An isoleucine on a surface loop, with a phenylalanine and several basic side chains nearby, marks this site on the target, 2-amino-4-hydroxy-6-hydroxymethyldihydropteridine pyrophosphokinase from Caldithrix abyssi.

Target sequence: MQYWIGLGSNLGDRLENLKLARQALNRFGTIQCSSPVYQTAAWGKKDQPPFLNAVVLLESGLNPFRLLRKLKQTEVRLGRTKSERWGPRKIDLDILEWEGTPVQTSILKIPHPLLKQRVFVLQPMAWIDQQFTFRSGEKIATLLQQLEGHDDCQLLIEKW

Starting minibinder, 92 residues: MENIKKAEEKLSKMSEETLKNAVLFFIDHSLDQAEYEPDKEKQKKIKKYLEKLEEAVKSGKISVFQIIRKFFKDEEYFEDFLIFLYFIYFDD

Modelled complex:
């Protein structure tokens, strides 16, 4: 099954965190494609460092719930302290979309609920597949043209 | 549906430690998903409910199995938990 995996980091050596997380994905399947790394400016100029974001296209035999568990275990291993559920995170790993039927549970929703609203996800996805079509029939290129915040999401590293 | 029934049948046979870890994982990630609830009053209600469940599980005052039976009365949470259990523990 093909999965679209979002990667984000806003703490520590952000690029190294993305590299380690992508390396971990190779244990869960075969990476078909990796987007460039994008930097998203901090919205509202809060006390938050900017995110580095990328998207990976992963071919995996894991069902969505087993993959979710593997991704969350990877997040913990790479930077979440044992005692902090709501603390800073070195890495975020999300299931954005998959080729299977939609998942709608209290623990996991696929497509990701905010997928169509996040330029820092849509830009890397469009880089991988400019013809990507949402389940609604909407094209990703059309949606990106309509979204504000393009200036806040810049290609930083093409190959990593 | 067959997969959910299989999980339900095996629920009472899980060890307390395994069941505790499964429930805490489920609660933690359900709280993450609740952040996307657009109805803010519903979101607040869900978060309060799940946080109380988490506190009860961590206290150890009653068994996790009793907590599931008493507090997962809502069909949505019980069925979602059974889906999770099936795919994590029983789907090969």

Every structure and outcome here is computed, and none comes from an assay. Mutations are always in the binder, and each variant is compared with the parent sequence, the best design so far.

## Variant 1

On binder helix 5, D80 hydrogen-bonds to target S106, F84 touches target I107, and F87 rests against target N63 and F65. D80L+F84Y+F87L: keep or toss?

Toss; predicted binding worsens sharply, and no reliable pose emerges. Leucine cannot replace the aspartate's side-chain hydrogen bonds, though either aromatic substitution could also contribute.

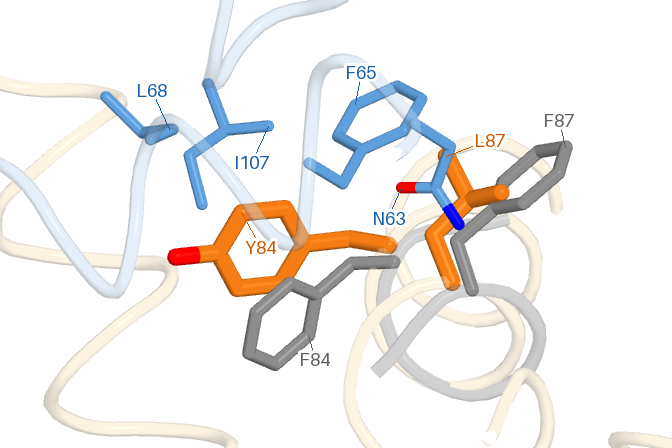
F87L and F84Y, overlaid on the parent pose, with old side chains gray, new ones orange, and target N63, F65, L68 and I107 blue. These views use one predicted model apiece and draw its polar contacts as dashes; only those that persist from model to model count as bonds in the text.

## Variant 2

Binder S30 hydrogen-bonds to the backbone of target S106, binder Y77 leans on that serine, and binder D92 grazes target R66. Could S30D+Y77I+D92Y boost affinity?

No, predicted affinity drops steeply. The binder's placement is uncertain, but a carboxylate at position 30 may sit poorly against the target backbone.

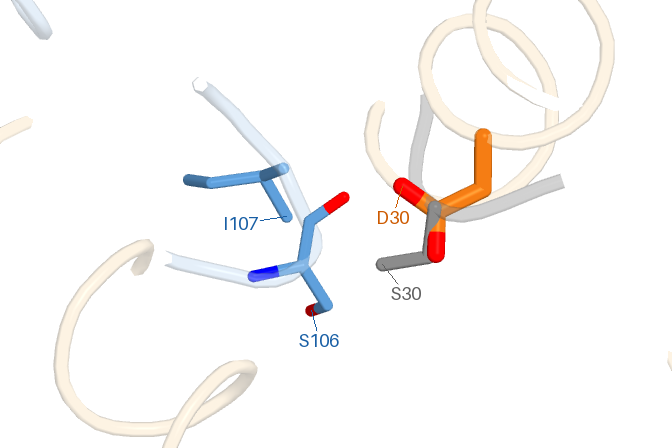
S30D beside target S106 and I107.

## Variant 3

Binder Q33, on helix 2, lies against target S106, I107 and L108, while binder F87 covers target F65. Does Q33G+F87E affect binding?

It seems to: modelled binding weakens, with no dependable pose. Glycine may destabilize the helix, and glutamate probably suits an aromatic neighbour poorly.

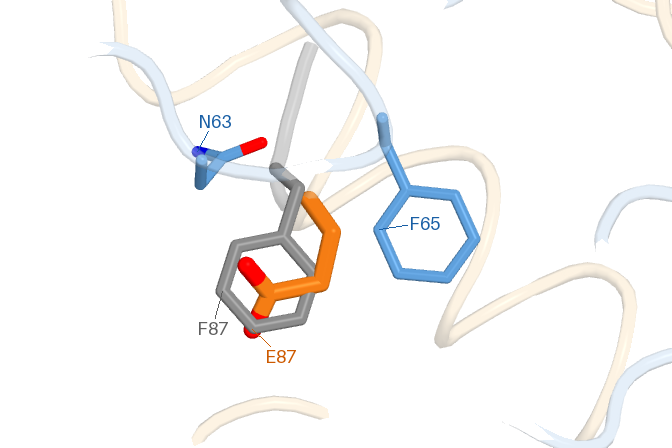
F87E, overlaid on the parent pose, with target N63 and F65.

## Variant 4

Binder H29 touches target K72 and I107, while binder F87 and D91 both contact target N63 and R66. Does H29Y+F87H+D91F compromise binding?

Yes, binding is predicted to suffer badly. No convincing complex forms, so crowding at position 29 and added polarity at 87 remain guesses.

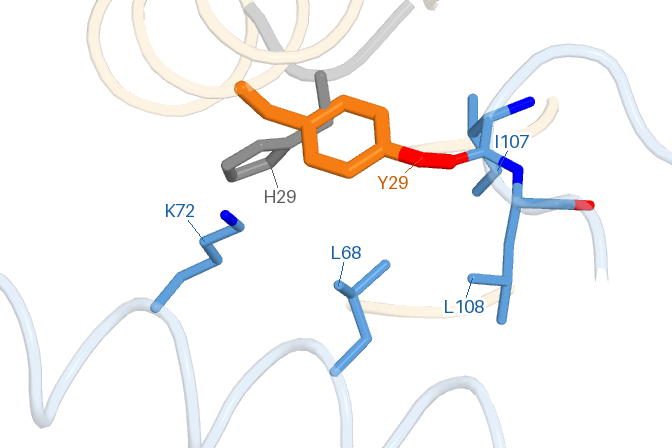
H29Y with target L68, K72, I107 and L108.

## Variant 5

Binder F25 sits against target R69, K72 and I107; binder L31 and D92 only brush target R85 and R66, respectively. Is F25L+L31M+D92I a downgrade from the parent sequence?

Yes, a large predicted downgrade, with the pose unresolved. Leucine may cover the long basic side chains less well than a flat ring does, but its effect is not isolated.

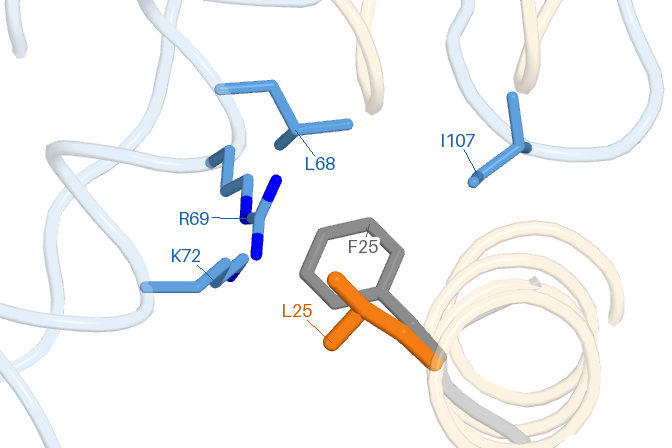
F25L, overlaid on the parent pose, with target L68, R69, K72 and I107.

## Variant 6

Binder Q33 lines the target's I107 loop, binder Y36 hydrogen-bonds to target H112, and binder Y86 has no consistent partner. Would Q33R+Y36F+Y86F strengthen the grip?

No, the computed grip is far weaker, and the binder finds no settled position. Possible causes are the lost Y36 hydroxyl and an arginine introduced near a basic surface.

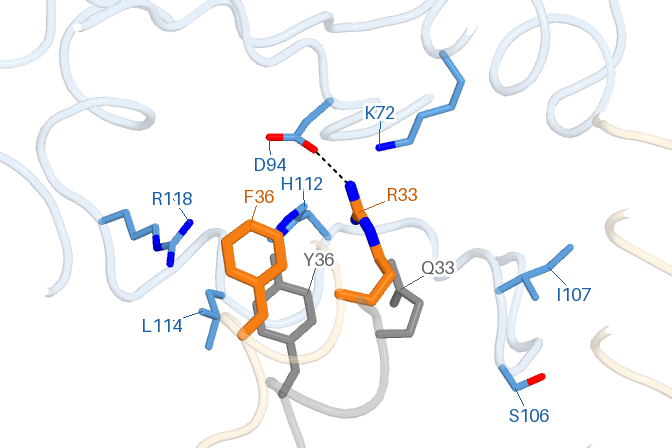
Q33R and Y36F with target K72, D94, S106, I107, H112, L114 and R118.

## Variant 7

Binder S30 hydrogen-bonds to the target S106 backbone, and D91, in the binder's tail, to target N63. S30A+D91A: keep or toss?

Keep; predicted binding improves greatly, and this becomes the parent sequence. A30 only skims target S106 and I107. A91 retains a backbone hydrogen bond to target R66, and binder I88 gains one. The two lost polar interactions may not have repaid the cost of shedding water, though neither alanine can be credited alone.

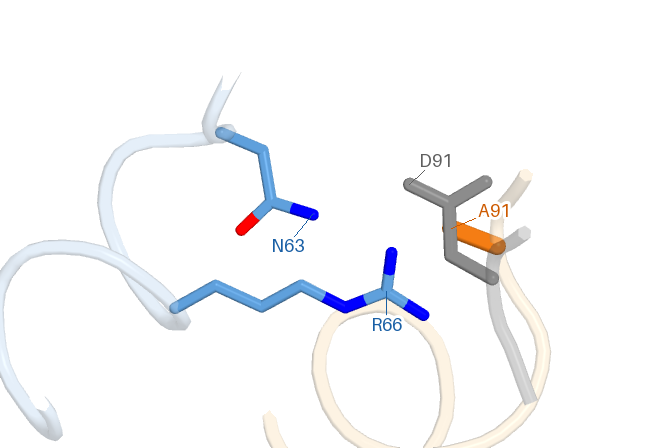
D91A near target N63 and R66.

## Variant 8

Binder F25 now rests on target L68 and R69, and binder H29 on target L68, K72 and I107. Could F25L+H29W boost affinity?

No, expected affinity falls a long way, leaving no trustworthy contacts to inspect. Both F25L and a larger ring at 29 have appeared in earlier setbacks, so either could be responsible.

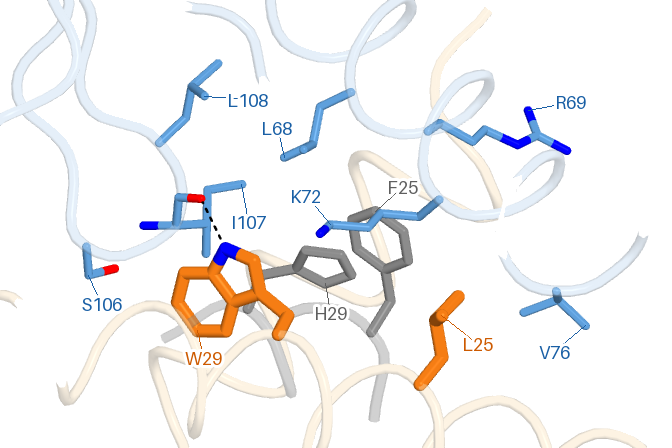
H29W and F25L among target L68, R69, K72, V76, S106, I107 and L108.

## Variant 9

Binder F25 contacts target L68 and R69, while binder F90 just reaches target R66. Does F25Q+F90Y affect binding?

It seems to: predicted binding weakens. Q25 hydrogen-bonds to target R69, and Y90 remains peripheral. Binder Q33 gains a bond to the target K109 backbone and binder D92 a salt bridge to target R66, but binder Y36 loses its bond to target H112. The new polar contacts apparently fail to offset that loss and the missing ring.

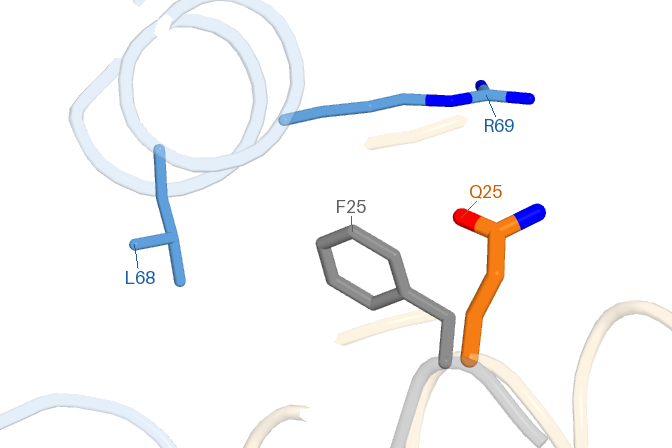
F25Q beside target L68 and R69.

## Variant 10

Binder F26 meets target I107, binder Y77 meets target S106, and binder Q33 touches both. Does F26Q+Q33H+Y77S compromise binding?

Yes, modelled binding is severely compromised. With no clear pose, one plausible reading is that removing two aromatic rings leaves the target loop poorly covered.

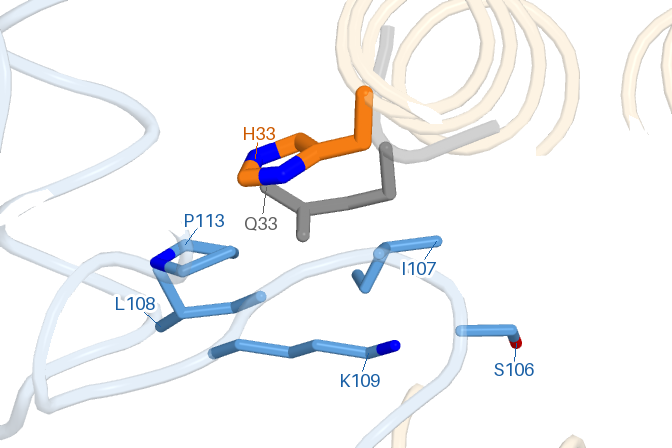
Q33H, overlaid on the parent pose, with target S106, I107, L108, K109 and P113.

## Variant 11

Binder Q33 lies along target S106 to L108, binder E76 has no lasting contact, and binder I88 nestles against target F65, R66 and R69. Is Q33N+E76K+I88V a downgrade?

No, a predicted upgrade, and all three mutations join the parent sequence. N33 hydrogen-bonds to the target S106 backbone, K76 grazes target Q104 and T105, and V88 still meets target F65 and R69. Binder F25 adds contacts with target K72 and I107, and binder F84 with target F65. Shorter side chains may let the helices settle closer.

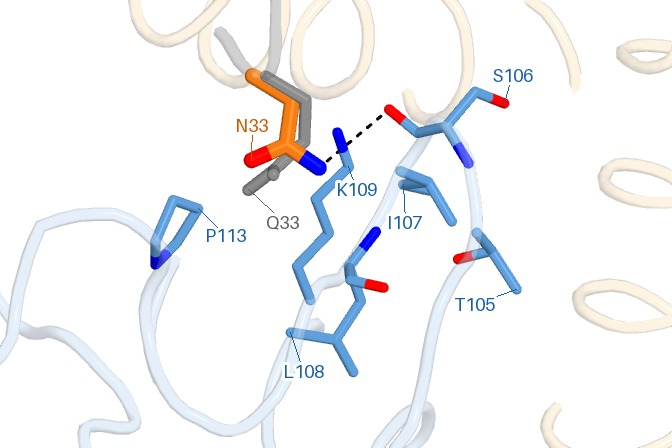
Q33N with target T105, S106, I107, L108, K109 and P113.

## Variant 12

Binder N33 and D80 both hydrogen-bond to target S106, and binder V88 touches target F65 and R69. Would N33K+D80T+V88W strengthen the grip?

No, the predicted grip loosens drastically, and the pose becomes unreliable. The mutations may disrupt the bonds around the target serine while forcing tryptophan into a space suited to valine.

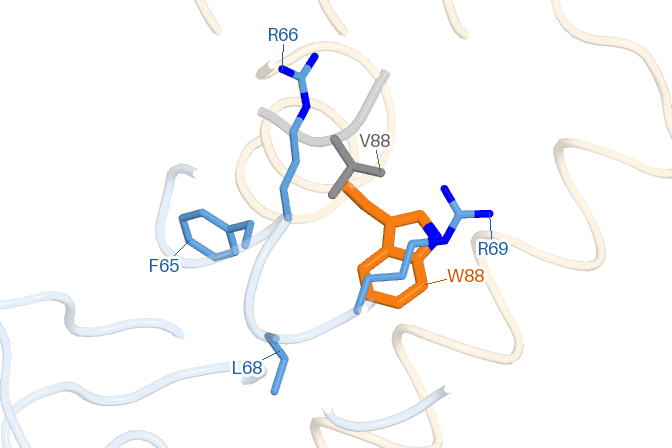
V88W, overlaid on the parent pose, with target F65, R66, L68 and R69.

## Variant 13

Binder H29 contacts target K72 and I107, binder D74 lies in a loop without steady target contact, and binder Y77 leans on target S106. H29V+D74N+Y77L: keep or toss?

Keep; computed binding improves, and all three are carried forward. V29 holds the same partners, N74 stays unengaged, and L77 only brushes target S106. Binder F25 and F84 give up some packing, but binder D32 gains salt bridges to target K72 and R80, and binder N33 reaches target I107. A compact valine may leave room for those charges to pair, although it is not tested alone.

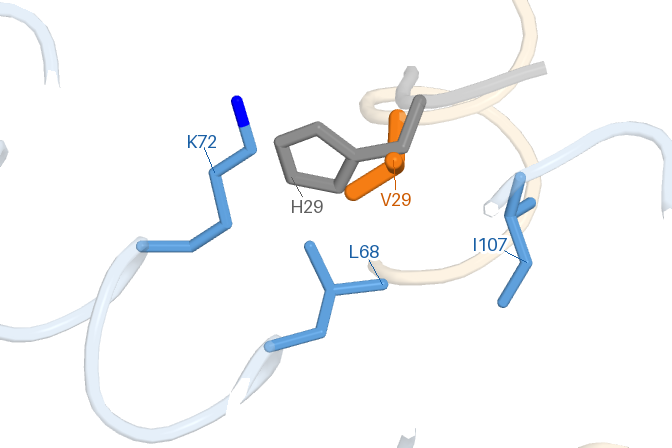
H29V with target L68, K72 and I107.

## Variant 14

Binder I83 and F87 both lie against target F65. Could I83L+F87M boost affinity?

No, predicted binding stays level, and the parent sequence stands. Both replacements preserve their contacts, although binder D32 loses its bridge to target R80. This patch seems to accept similar hydrophobic side chains.

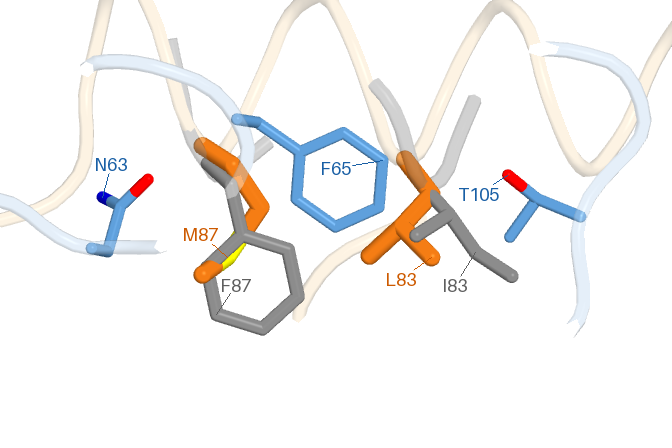
F87M and I83L with target N63, F65 and T105.

## Variant 15

Binder E41 and Q66, on helices 3 and 4, have no regular target partners; binder F87 covers target N63 and F65. Does E41K+Q66K+F87M affect binding?

It doesn't appear to in the prediction, so nothing is adopted. The lysines stay unengaged and M87 keeps the ring's contacts, while binder L31 slips off target R85. Position 87 apparently need not be aromatic.

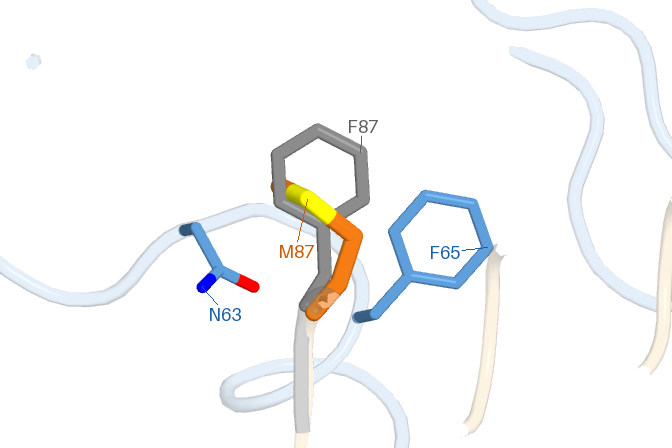
F87M beside target N63 and F65.

## Variant 16

Binder A34 and F81, on helices 2 and 5, lack steady target contacts, whereas binder F87 meets target N63 and F65. Does A34L+F81Y+F87M compromise binding?

Yes, predicted binding declines. M87 keeps its partners and Y81 gains none. Binder L34, L31 and Q43 engage target W86, and binder E35 pairs with target R89, but binder Y36 loses target H112 and P113. Since F87M appears in two neutral variants, the other mutations are likelier causes, perhaps by drawing Y36 away.

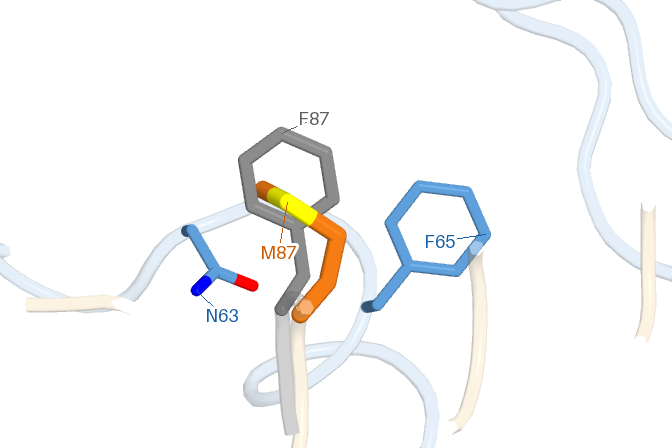
F87M with target N63 and F65.

## Variant 17

Binder E16 and K20 on helix 2, and F90 on helix 5, make no persistent target contact. Is E16H+K20E+F90V a downgrade?

No, it is essentially a lateral move in predicted binding, and the parent sequence stays. The replacements also lack steady contacts, which probably explains the indifference.

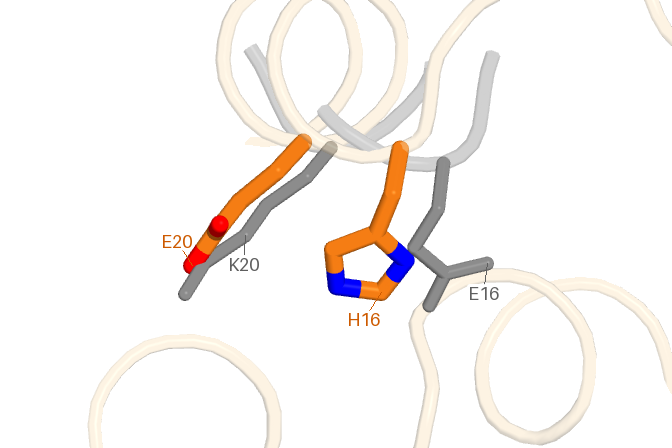
E16H and K20E, with no target residue close enough to draw.

## What the target wants

The best design is variant 13, which carries S30A+D91A, Q33N+E76K+I88V and H29V+D74N+Y77L and is predicted to bind far better than the start.

Final sequence: MENIKKAEEKLSKMSEETLKNAVLFFIDVALDNAEYEPDKEKQKKIKKYLEKLEEAVKSGKISVFQIIRKFFKNEKLFEDFLIFLYFVYFAD

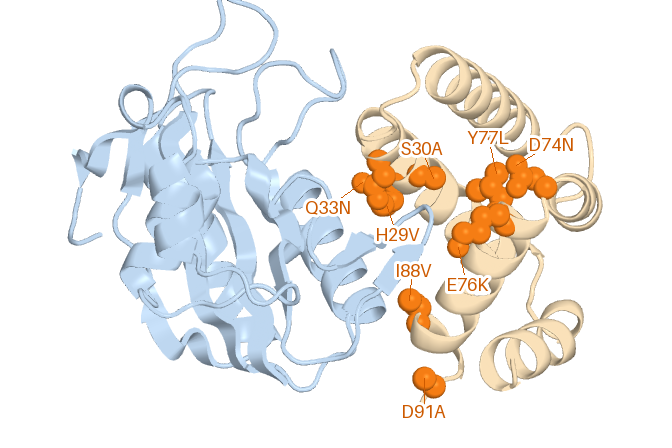
The final complex, with the target pale blue, the binder pale orange, and side chains that differ from the start as orange spheres.

The predictions favor an interface carried by binder helices 2 and 5. Hydrophobic binder residues F26, V29 and F84 surround target I107, while short polar ones, N33 and D80, hydrogen-bond to its loop. Target F65 takes nonpolar side chains at binder positions 83, 87 and 88, with leucine tolerated at 83 and methionine at 87. Nearby, target R66 bonds to the binder's backbone.

Along helix 2, the favored arrangement places binder F25 against target R69 and K72, acidic binder D28 and D32 among target K72, R80, K82 and R85, and binder Y36 within hydrogen-bonding reach of target H112. Alanines at binder positions 30 and 91 are favored as a pair.

The predictions argue against replacing binder F25 or D80, disturbing Y36, and introducing large rings at 29 or 88, long basic side chains at 33, or polar ones at 87. Because the mutations come in groups, each warning is an inference. Extra contacts alone do not ensure better predicted binding, especially when they displace existing ones.